The target is an antibiotic biosynthesis monooxygenase from Pseudomonadota.

Target sequence: MSKKLYCIAEFAPKAGREQELFELLMSLEPLTLREDGCVRYRVTRQVKHQQAPTLSKFSIVFNEEWASIEAFEEHCKQPYIAEFFKKYVETPETALTDDCNVRVFSDQI

Starting minibinder sequence: SEELKDAARRVVREVLDRAEAAGRDPLPLFGVRQLFPAWLTGKAGYGDLTPAELRARIERYLEENR

A model of the two together, with the target as the first chain:
């Protein structure tokens, strides 16, 4: 049985661009949810809460779950993922993102 | 600064455009996209790099993951 992979992808929007970046990331959800092995792919926004008083600059986070490492790797190879990063992270004229990061976790050794 | 961030963005685009044109495996290209943000954030070991050093680091990563 393939080992499940949990992924946290976090984004720090440029000032004033959070809503626009959130909407663009949300548009990826239906594409990614169709991929084989995608168990969960949900973009969320940070909420201020009395019991979580420290805010992160990463105000937008994908909560992802993949059925296997191989499924996650196939996702990383998708052209539409590459095009998103190219336009909204890596190109000065169109970038909406000041920082982003991907972390992967497994509950198996 | 925005100018320094944009310089780093241009370095990443130059390296990735060349790798894509050469038909490199797209999986390690995704890994490069994770190295660039570490530089932008000034994380230990990455935030002190010049754009030229960032380029060298990215190119080494791609060579190690051919």
């Amino acid at each position: 049985m393939s080992k499940k992979l949990y992924c946290i992808a976090e984004f720090a929007p440029k000032a004033g661009r959070e809503q626009e970046l959130f909407e663009l990331l949300m548009s990826l959800e239906p594409l990614t949810l169709r991929e084989d092995g995608c168990v969960r792919y949900r973009v969320t926004r940070q909420v201020k809460h009395q019991q979580a008083p420290t805010l992160s600059k990463f105000s937008i986070v994908f909560n992802e779950e993949w059925a296997s490492i191989e499924a996650f790797e196939e996702h990383c190879k998708q052209p539409y993922i590459a095009e998103f990063f190219k336009k909204y992270v890596e190109t000065p004229e169109t970038a909406l993102t000041d920082d982003c990061n991907v972390r992967v976790f497994s509950d198996q050794i | 600064s925005e100018e320094l961030k944009d310089a780093a963005r241009r370095v990443v685009r130059e390296v990735l455009d060349r790798a894509e044109a050469a038909g490199r495996d797209p999986l390690p290209l995704f890994g490069v996209r994770q190295l660039f943000p570490a530089w932008l954030t000034g994380k230990a070991g990455y935030g002190d790099l010049t754009p030229a050093e960032l380029r060298a680091r990215i190119e080494r990563y791609l060579e190690e993951n051919r």

None of these binders has been made or tested, so every structure and every effect on binding is a prediction.

We begin with F36H, in the binder's second helix. Its status: predicted affinity is greatly diminished versus the starting design, our baseline. Phe36 rests against the target's Val89, whereas the histidine variant cannot be placed reliably on the target. In this version of the binder, a more polar ring may remove hydrophobic support that the interface needs. We keep a mutation only when its step improves on the baseline.

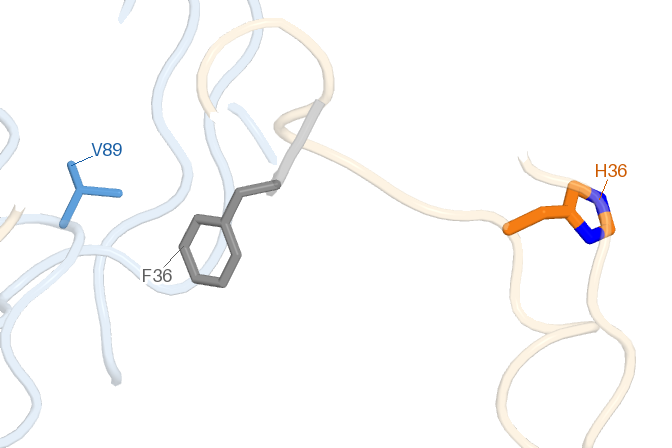
F36H laid onto the earlier design's pose, with the old side chain in gray, the new one in orange and the target's Val89 in blue. Only one of the repeated predictions is pictured each time, with dashes for its possible hydrogen bonds; the text follows the consensus of the predictions, so the two can differ.

If you make P26S and F30A in helix 2, predicted binding goes down. Serine keeps proline's contact with the target's Lys77. Phe30 reaches the target's Cys76, Ile81 and Val102, but alanine reaches only Cys76. Lost hydrophobic packing is the likely cost, although this step does not separate the two mutations.

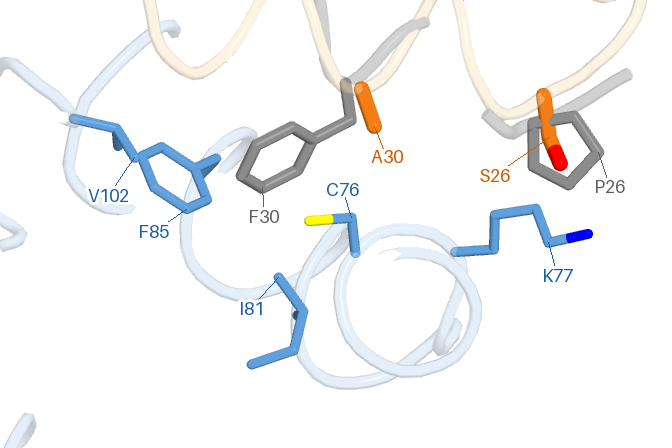
F30A and P26S, with target residues Cys76, Lys77, Ile81, Phe85 and Val102.

For L27V with T41S, both in helix 2, predicted affinity is severely compromised. Leu27 lies against the target's Glu73 and Lys77, and Thr41 against its Asp99. Each mutation removes just one carbon, yet no dependable binding mode emerges, so we cannot tell which matters.

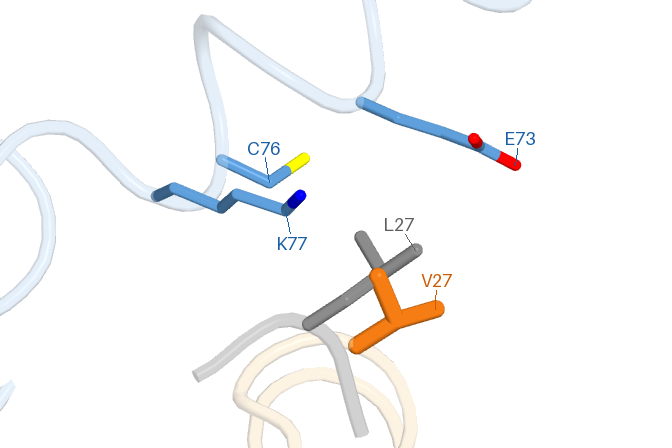
L27V, with target residues Glu73, Cys76 and Lys77.

As a result of K43F, in a binder loop, computed affinity decreases sharply. Lys43 sits near the target's Arg103, and removing one of two neighboring positive charges might seem helpful. The variant has no well-defined position on the target, however, and the contacts do not explain why.

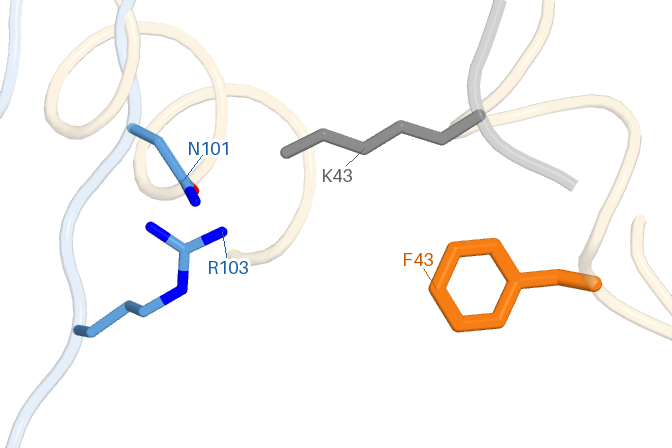
K43F laid onto the earlier design's pose, with target residues Asn101 and Arg103.

Under P37F, in helix 2, the interface is predicted to become much stronger. Proline touches only the target's Cys100, while phenylalanine also reaches Phe85, Asn101 and Val102. The large ring plausibly fills a hydrophobic space between a target helix and strand, and replacing proline may also steady the binder's helix.

Elsewhere, the binder's Lys5 moves its salt bridge from the target's Asp98 to Asp99 and hydrogen-bonds to the Asp98 backbone. The binder's Arg10 pairs with the target's Glu93, while binder residues Phe30 and Gln34 give up some packing. P37F joins the baseline.

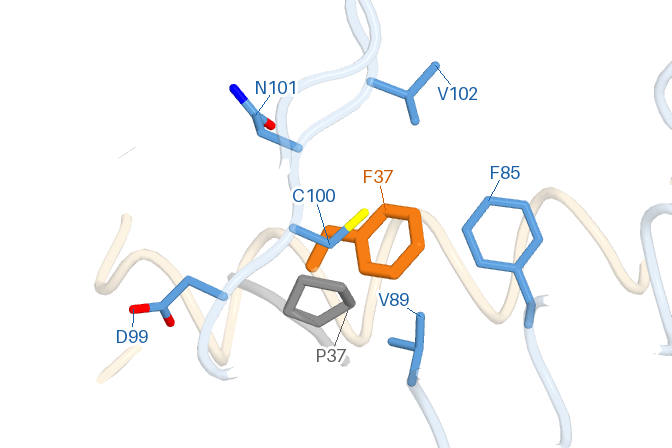
P37F, with target residues including Phe85, Cys100, Asn101 and Val102.

The affinity expected from L27D trails that of the new baseline. Aspartate forms a salt bridge with the target's Lys77 but loses leucine's packing against Glu73, whose negative charge may repel it. The binder's Phe30 also loses the target's Val102, and the binder's Arg33 loses a hydrogen bond to the target's Ala82 backbone. A new salt bridge need not repay what it displaces.

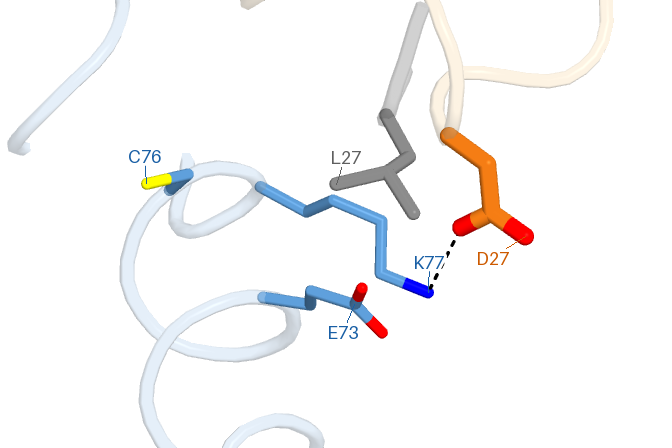
L27D, with target residues Glu73, Cys76 and Lys77.

With R9H, in helix 1, predicted affinity is greatly diminished. Arg9 hydrogen-bonds to the target backbone at Val89 and Thr97 and lies against Glu90, Pro92 and Ala95. The histidine variant yields no convincing complex, probably because a short ring cannot match arginine's reach and hydrogen-bond donors.

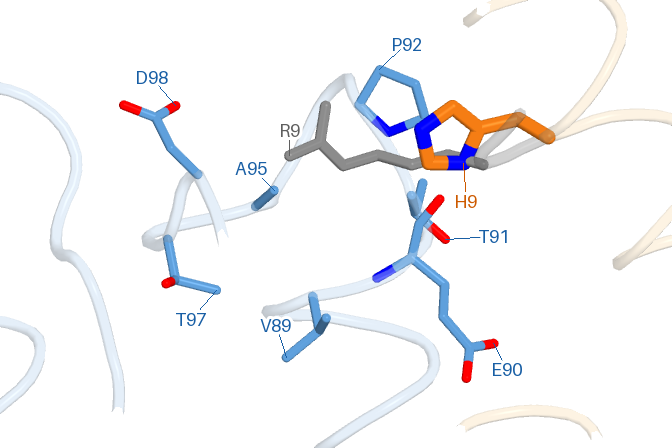
R9H, with target residues including Val89, Glu90, Pro92, Ala95 and Thr97.

If you make F36N, modelled binding goes down. In this baseline, Phe36 only grazes the target's Val89 and Glu90, and asparagine makes no lasting contact. Salt bridges from helix 1 also shift toward the target's Asp98 and away from Asp99 and Glu93, so the cost may be indirect, through how the binder sits.

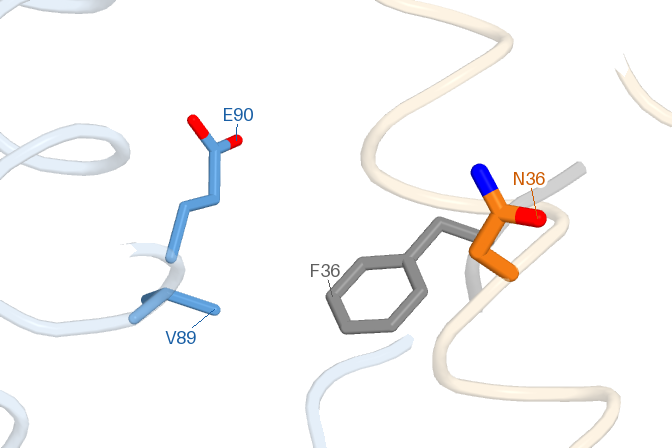
F36N, with target residues Val89 and Glu90.

For L27H with F37V, predicted affinity is badly compromised. With no reliable bound structure, we can only reason from the old contacts. Valine is probably too short to span the target's Phe85 and the Cys100 to Val102 strand, and histidine may fit less well against its Glu73 and Lys77. Either or both could be responsible.

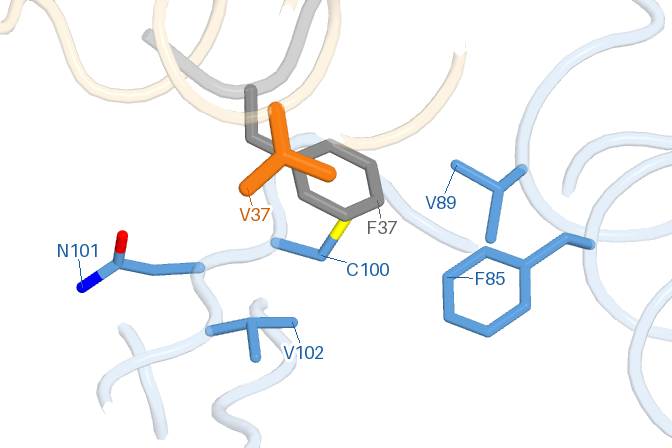
F37V, with target residues Phe85, Val89, Cys100, Asn101 and Val102.

As a result of E2M in helix 1 and F30R in helix 2, expected affinity decreases steeply. Methionine gives up Glu2's salt bridge to the target's Lys14. Of Phe30's target partners, now Cys76, Phe85 and Val102, arginine keeps only Cys76. The binder's Arg33 and Gln34 also lose hydrogen bonds to the target backbone. A charge probably suits this hydrophobic patch poorly, though the lost salt bridge may contribute.

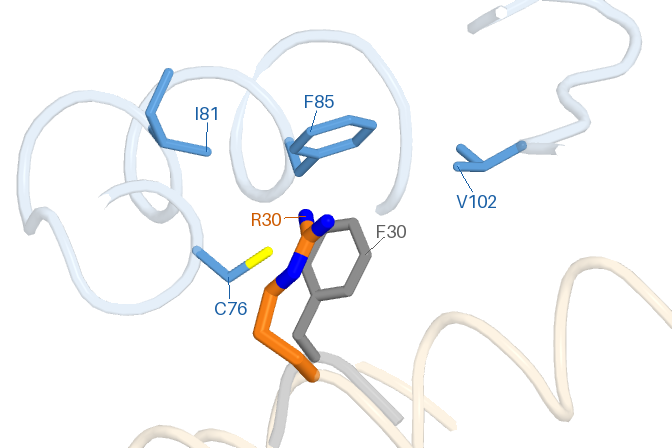
F30R, with target residues Cys76, Ile81, Phe85 and Val102.

Under L27V and F30M, the modelled interface becomes much weaker. Valine holds the target's Lys77 but loses Glu73, methionine retains only Cys76, and the same backbone hydrogen bonds disappear. Both replacements are hydrophobic, which suggests that this part of the target also demands the appropriate length and shape.

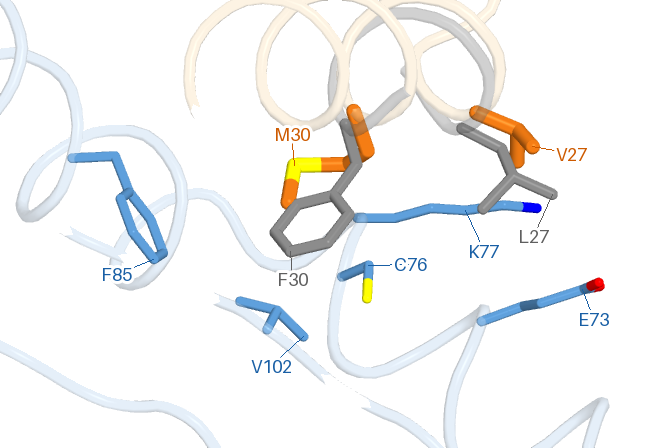
F30M and L27V, with target residues Glu73, Cys76, Lys77, Phe85 and Val102.

The predicted affinity conferred by P26E and K43Q trails the baseline's. Glutamate touches the target's Lys77, as proline does, without forming a salt bridge. Lys43 only brushes the target's Asn101, and glutamine has no steady partner. The binder's Arg9 trades packing on the target's Ala95 for a hydrogen bond to the Asp98 backbone. These small shifts offer no clear explanation.

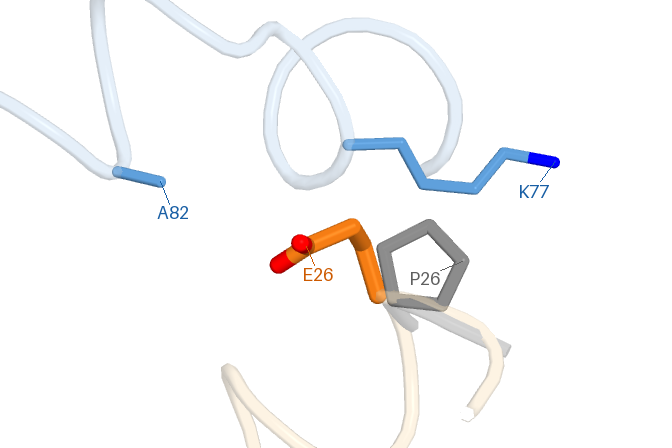
P26E, with target residues Lys77 and Ala82.

With E2Q and F30Q, computed affinity is diminished. Neutral Gln2 cannot keep the salt bridge to the target's Lys14, and polar Gln30 touches the target's Cys76 but neither Phe85 nor Val102. The two effects are entangled, but notice that every replacement for Phe30 so far shrinks its reach to Cys76.

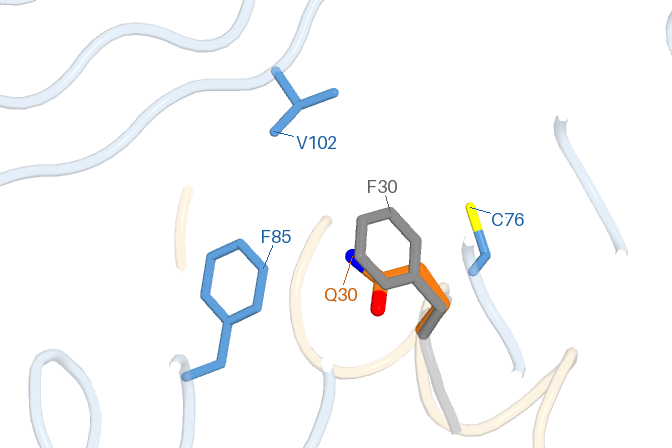
F30Q, with target residues Cys76, Phe85 and Val102.

If you make L40I in helix 2, binding is predicted to go down. Leucine skims the target's Asp98, Asp99 and Cys100. Isoleucine settles against Asp99, while the binder's Arg33 loses its hydrogen bond to the target's Ala82. Branching next to the backbone may suit the helix less well, but the contacts leave the cause open.

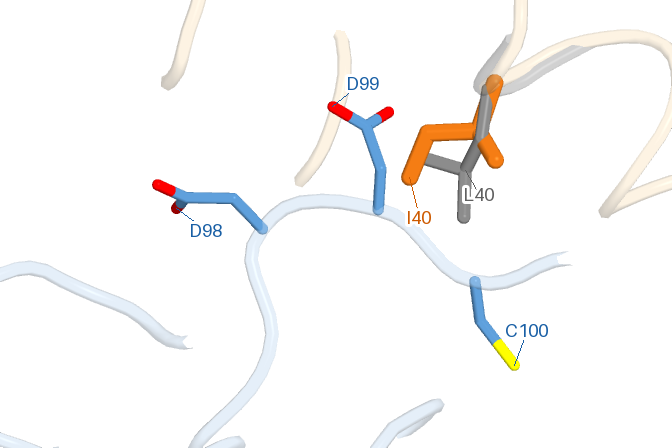
L40I, with target residues Asp98, Asp99 and Cys100.

For R10L, in helix 1, expected affinity is compromised. Leucine preserves the packing against the target's Pro92 but cannot replace arginine's salt bridge to Glu93. No other contact changes, so the lost charge is the simplest explanation.

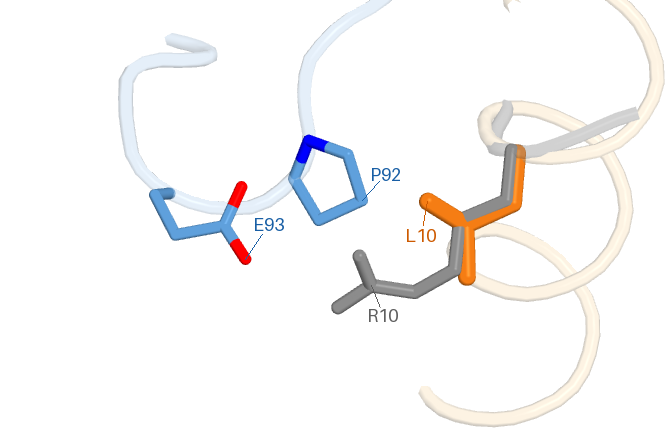
R10L, with target residues Pro92 and Glu93.

As a result of L40A and T41R, predicted affinity decreases greatly. In the baseline, Leu40 lightly touches the target strand from Asp98 to Cys100, and Thr41 rests on its Asn101. The variant finds no trustworthy placement. Alanine may leave a gap, or arginine may crowd the strand, but we cannot distinguish these possibilities.

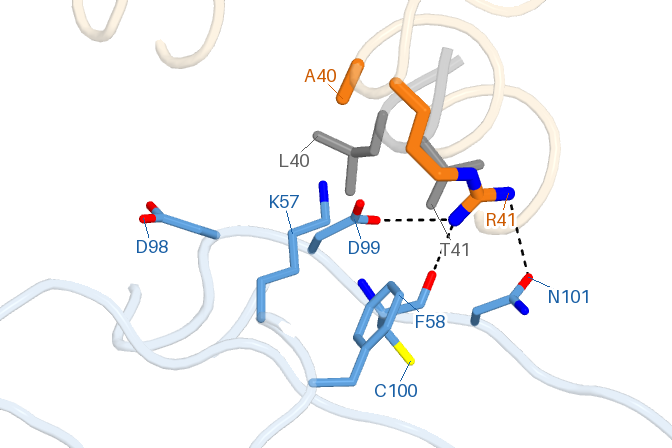
T41R and L40A, with target residues Lys57, Phe58 and Asp98 to Asn101.

Under P28I and F36H, both in helix 2, the interface is expected to become stronger. Neither proline nor isoleucine at position 28 makes steady contact with the target, and His36 grazes the target's Val89 and Glu90 just as Phe36 does. The binder's Phe30 even loses the target's Val102, and binder residues Arg33 and Gln34 lose their hydrogen bonds to the target backbone, so the contacts do not explain the gain.

Recall that F36H alone is very costly in the starting design. Phe37 may now supply enough hydrophobic support, or removing Pro28 may favor the helix. Neither mutation can take the credit alone, and both join P37F in the baseline.

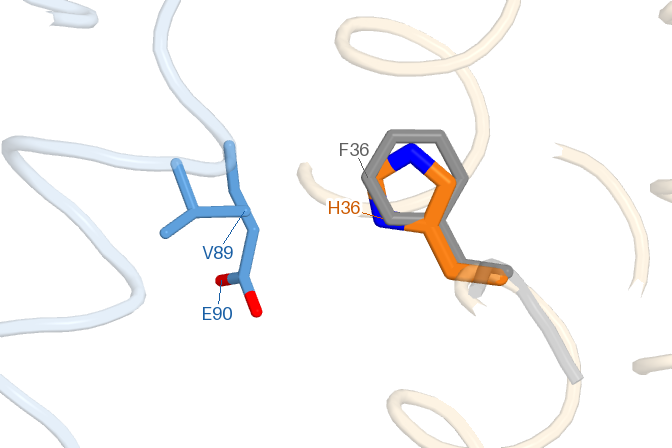
F36H, with target residues Val89 and Glu90.

The computed affinity conferred by R13V in helix 1 and L27Y in helix 2 falls far behind this baseline's. Valine still touches the target's Glu90 but loses arginine's salt bridge to it and the packing against Lys86. Tyrosine keeps leucine's target partners, Glu73 and Lys77. New links from the binder's Asp17 and Arg33 to the target's Lys86 and Ala82, respectively, do not compensate. The lost salt bridge is a plausible cause, though tyrosine's bulk may also matter.

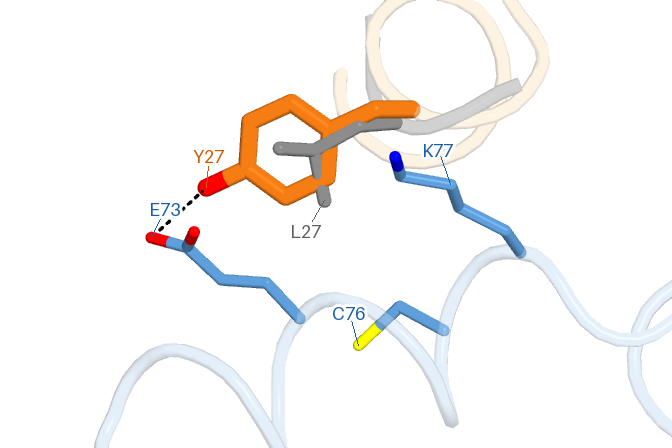
L27Y, with target residues Glu73, Cys76 and Lys77.

With F37L, predicted affinity is diminished. Leucine keeps the target's Cys100 and Asn101 but no longer reaches Phe85 or Val102, and the binder's Lys5 loses its salt bridge to the target's Asp99. This single mutation supports the idea that position 37 needs the reach of an aromatic ring to join helix and strand.

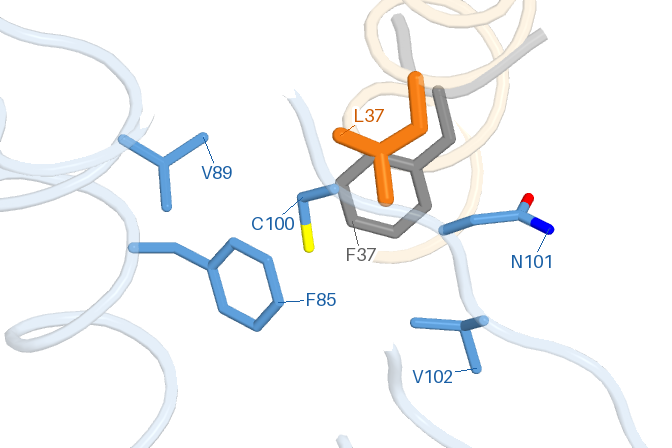
F37L, with target residues Phe85, Val89, Cys100, Asn101 and Val102.

The best design overall carries P28I, F36H and P37F. It is predicted to bind far better than the starting design, and its interface is modelled with confidence.

Final sequence: SEELKDAARRVVREVLDRAEAAGRDPLILFGVRQLHFAWLTGKAGYGDLTPAELRARIERYLEENR

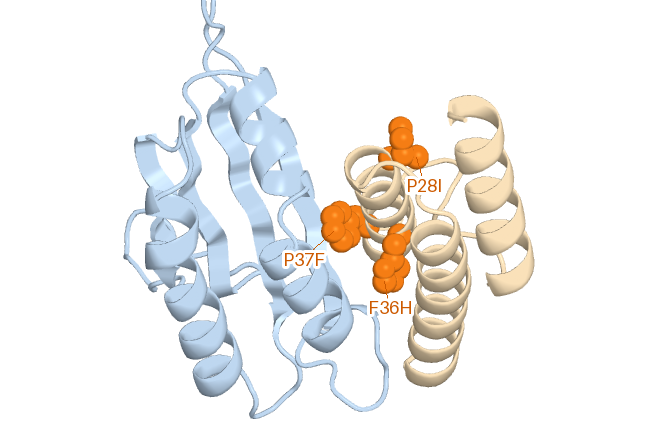
The whole final complex, with the target in pale blue, the binder in pale orange and the side chains changed by P28I, F36H and P37F as orange spheres.

What does this target want from a binder? On helix 2, the predictions favor phenylalanine at position 37, spanning the target's Phe85 and its Cys100 to Val102 strand, and at position 30, against its Cys76 and Phe85. The evidence is firmer for position 37, since Phe30 is only ever changed alongside another residue. Around these rings, the favored design keeps Leu27 against the target's Glu73 and Lys77, Pro26 against Lys77, and Leu40 and Thr41 along the target strand.

On helix 1, the predictions favor long, positively charged side chains: Arg9 for hydrogen bonds to the target backbone at Val89 and Thr97, and Arg10 beside the target's Pro92, although its bridge to Glu93 is absent from the final model. The binder's Arg13 and, from helix 2, Arg33 both pair with the target's Glu90. Lys5 and Glu2 of the binder pair with the target's Asp99 and Lys14, respectively, though no step isolates any of these last four binder positions.

The predictions argue against smaller side chains at position 37, nonaromatic ones at position 30, aspartate at position 27, isoleucine at position 40, phenylalanine at position 43, and loss of the helix 1 arginines. They favor histidine at position 36 only in the company of Ile28 and Phe37, so judge that position together with the rest of its helix.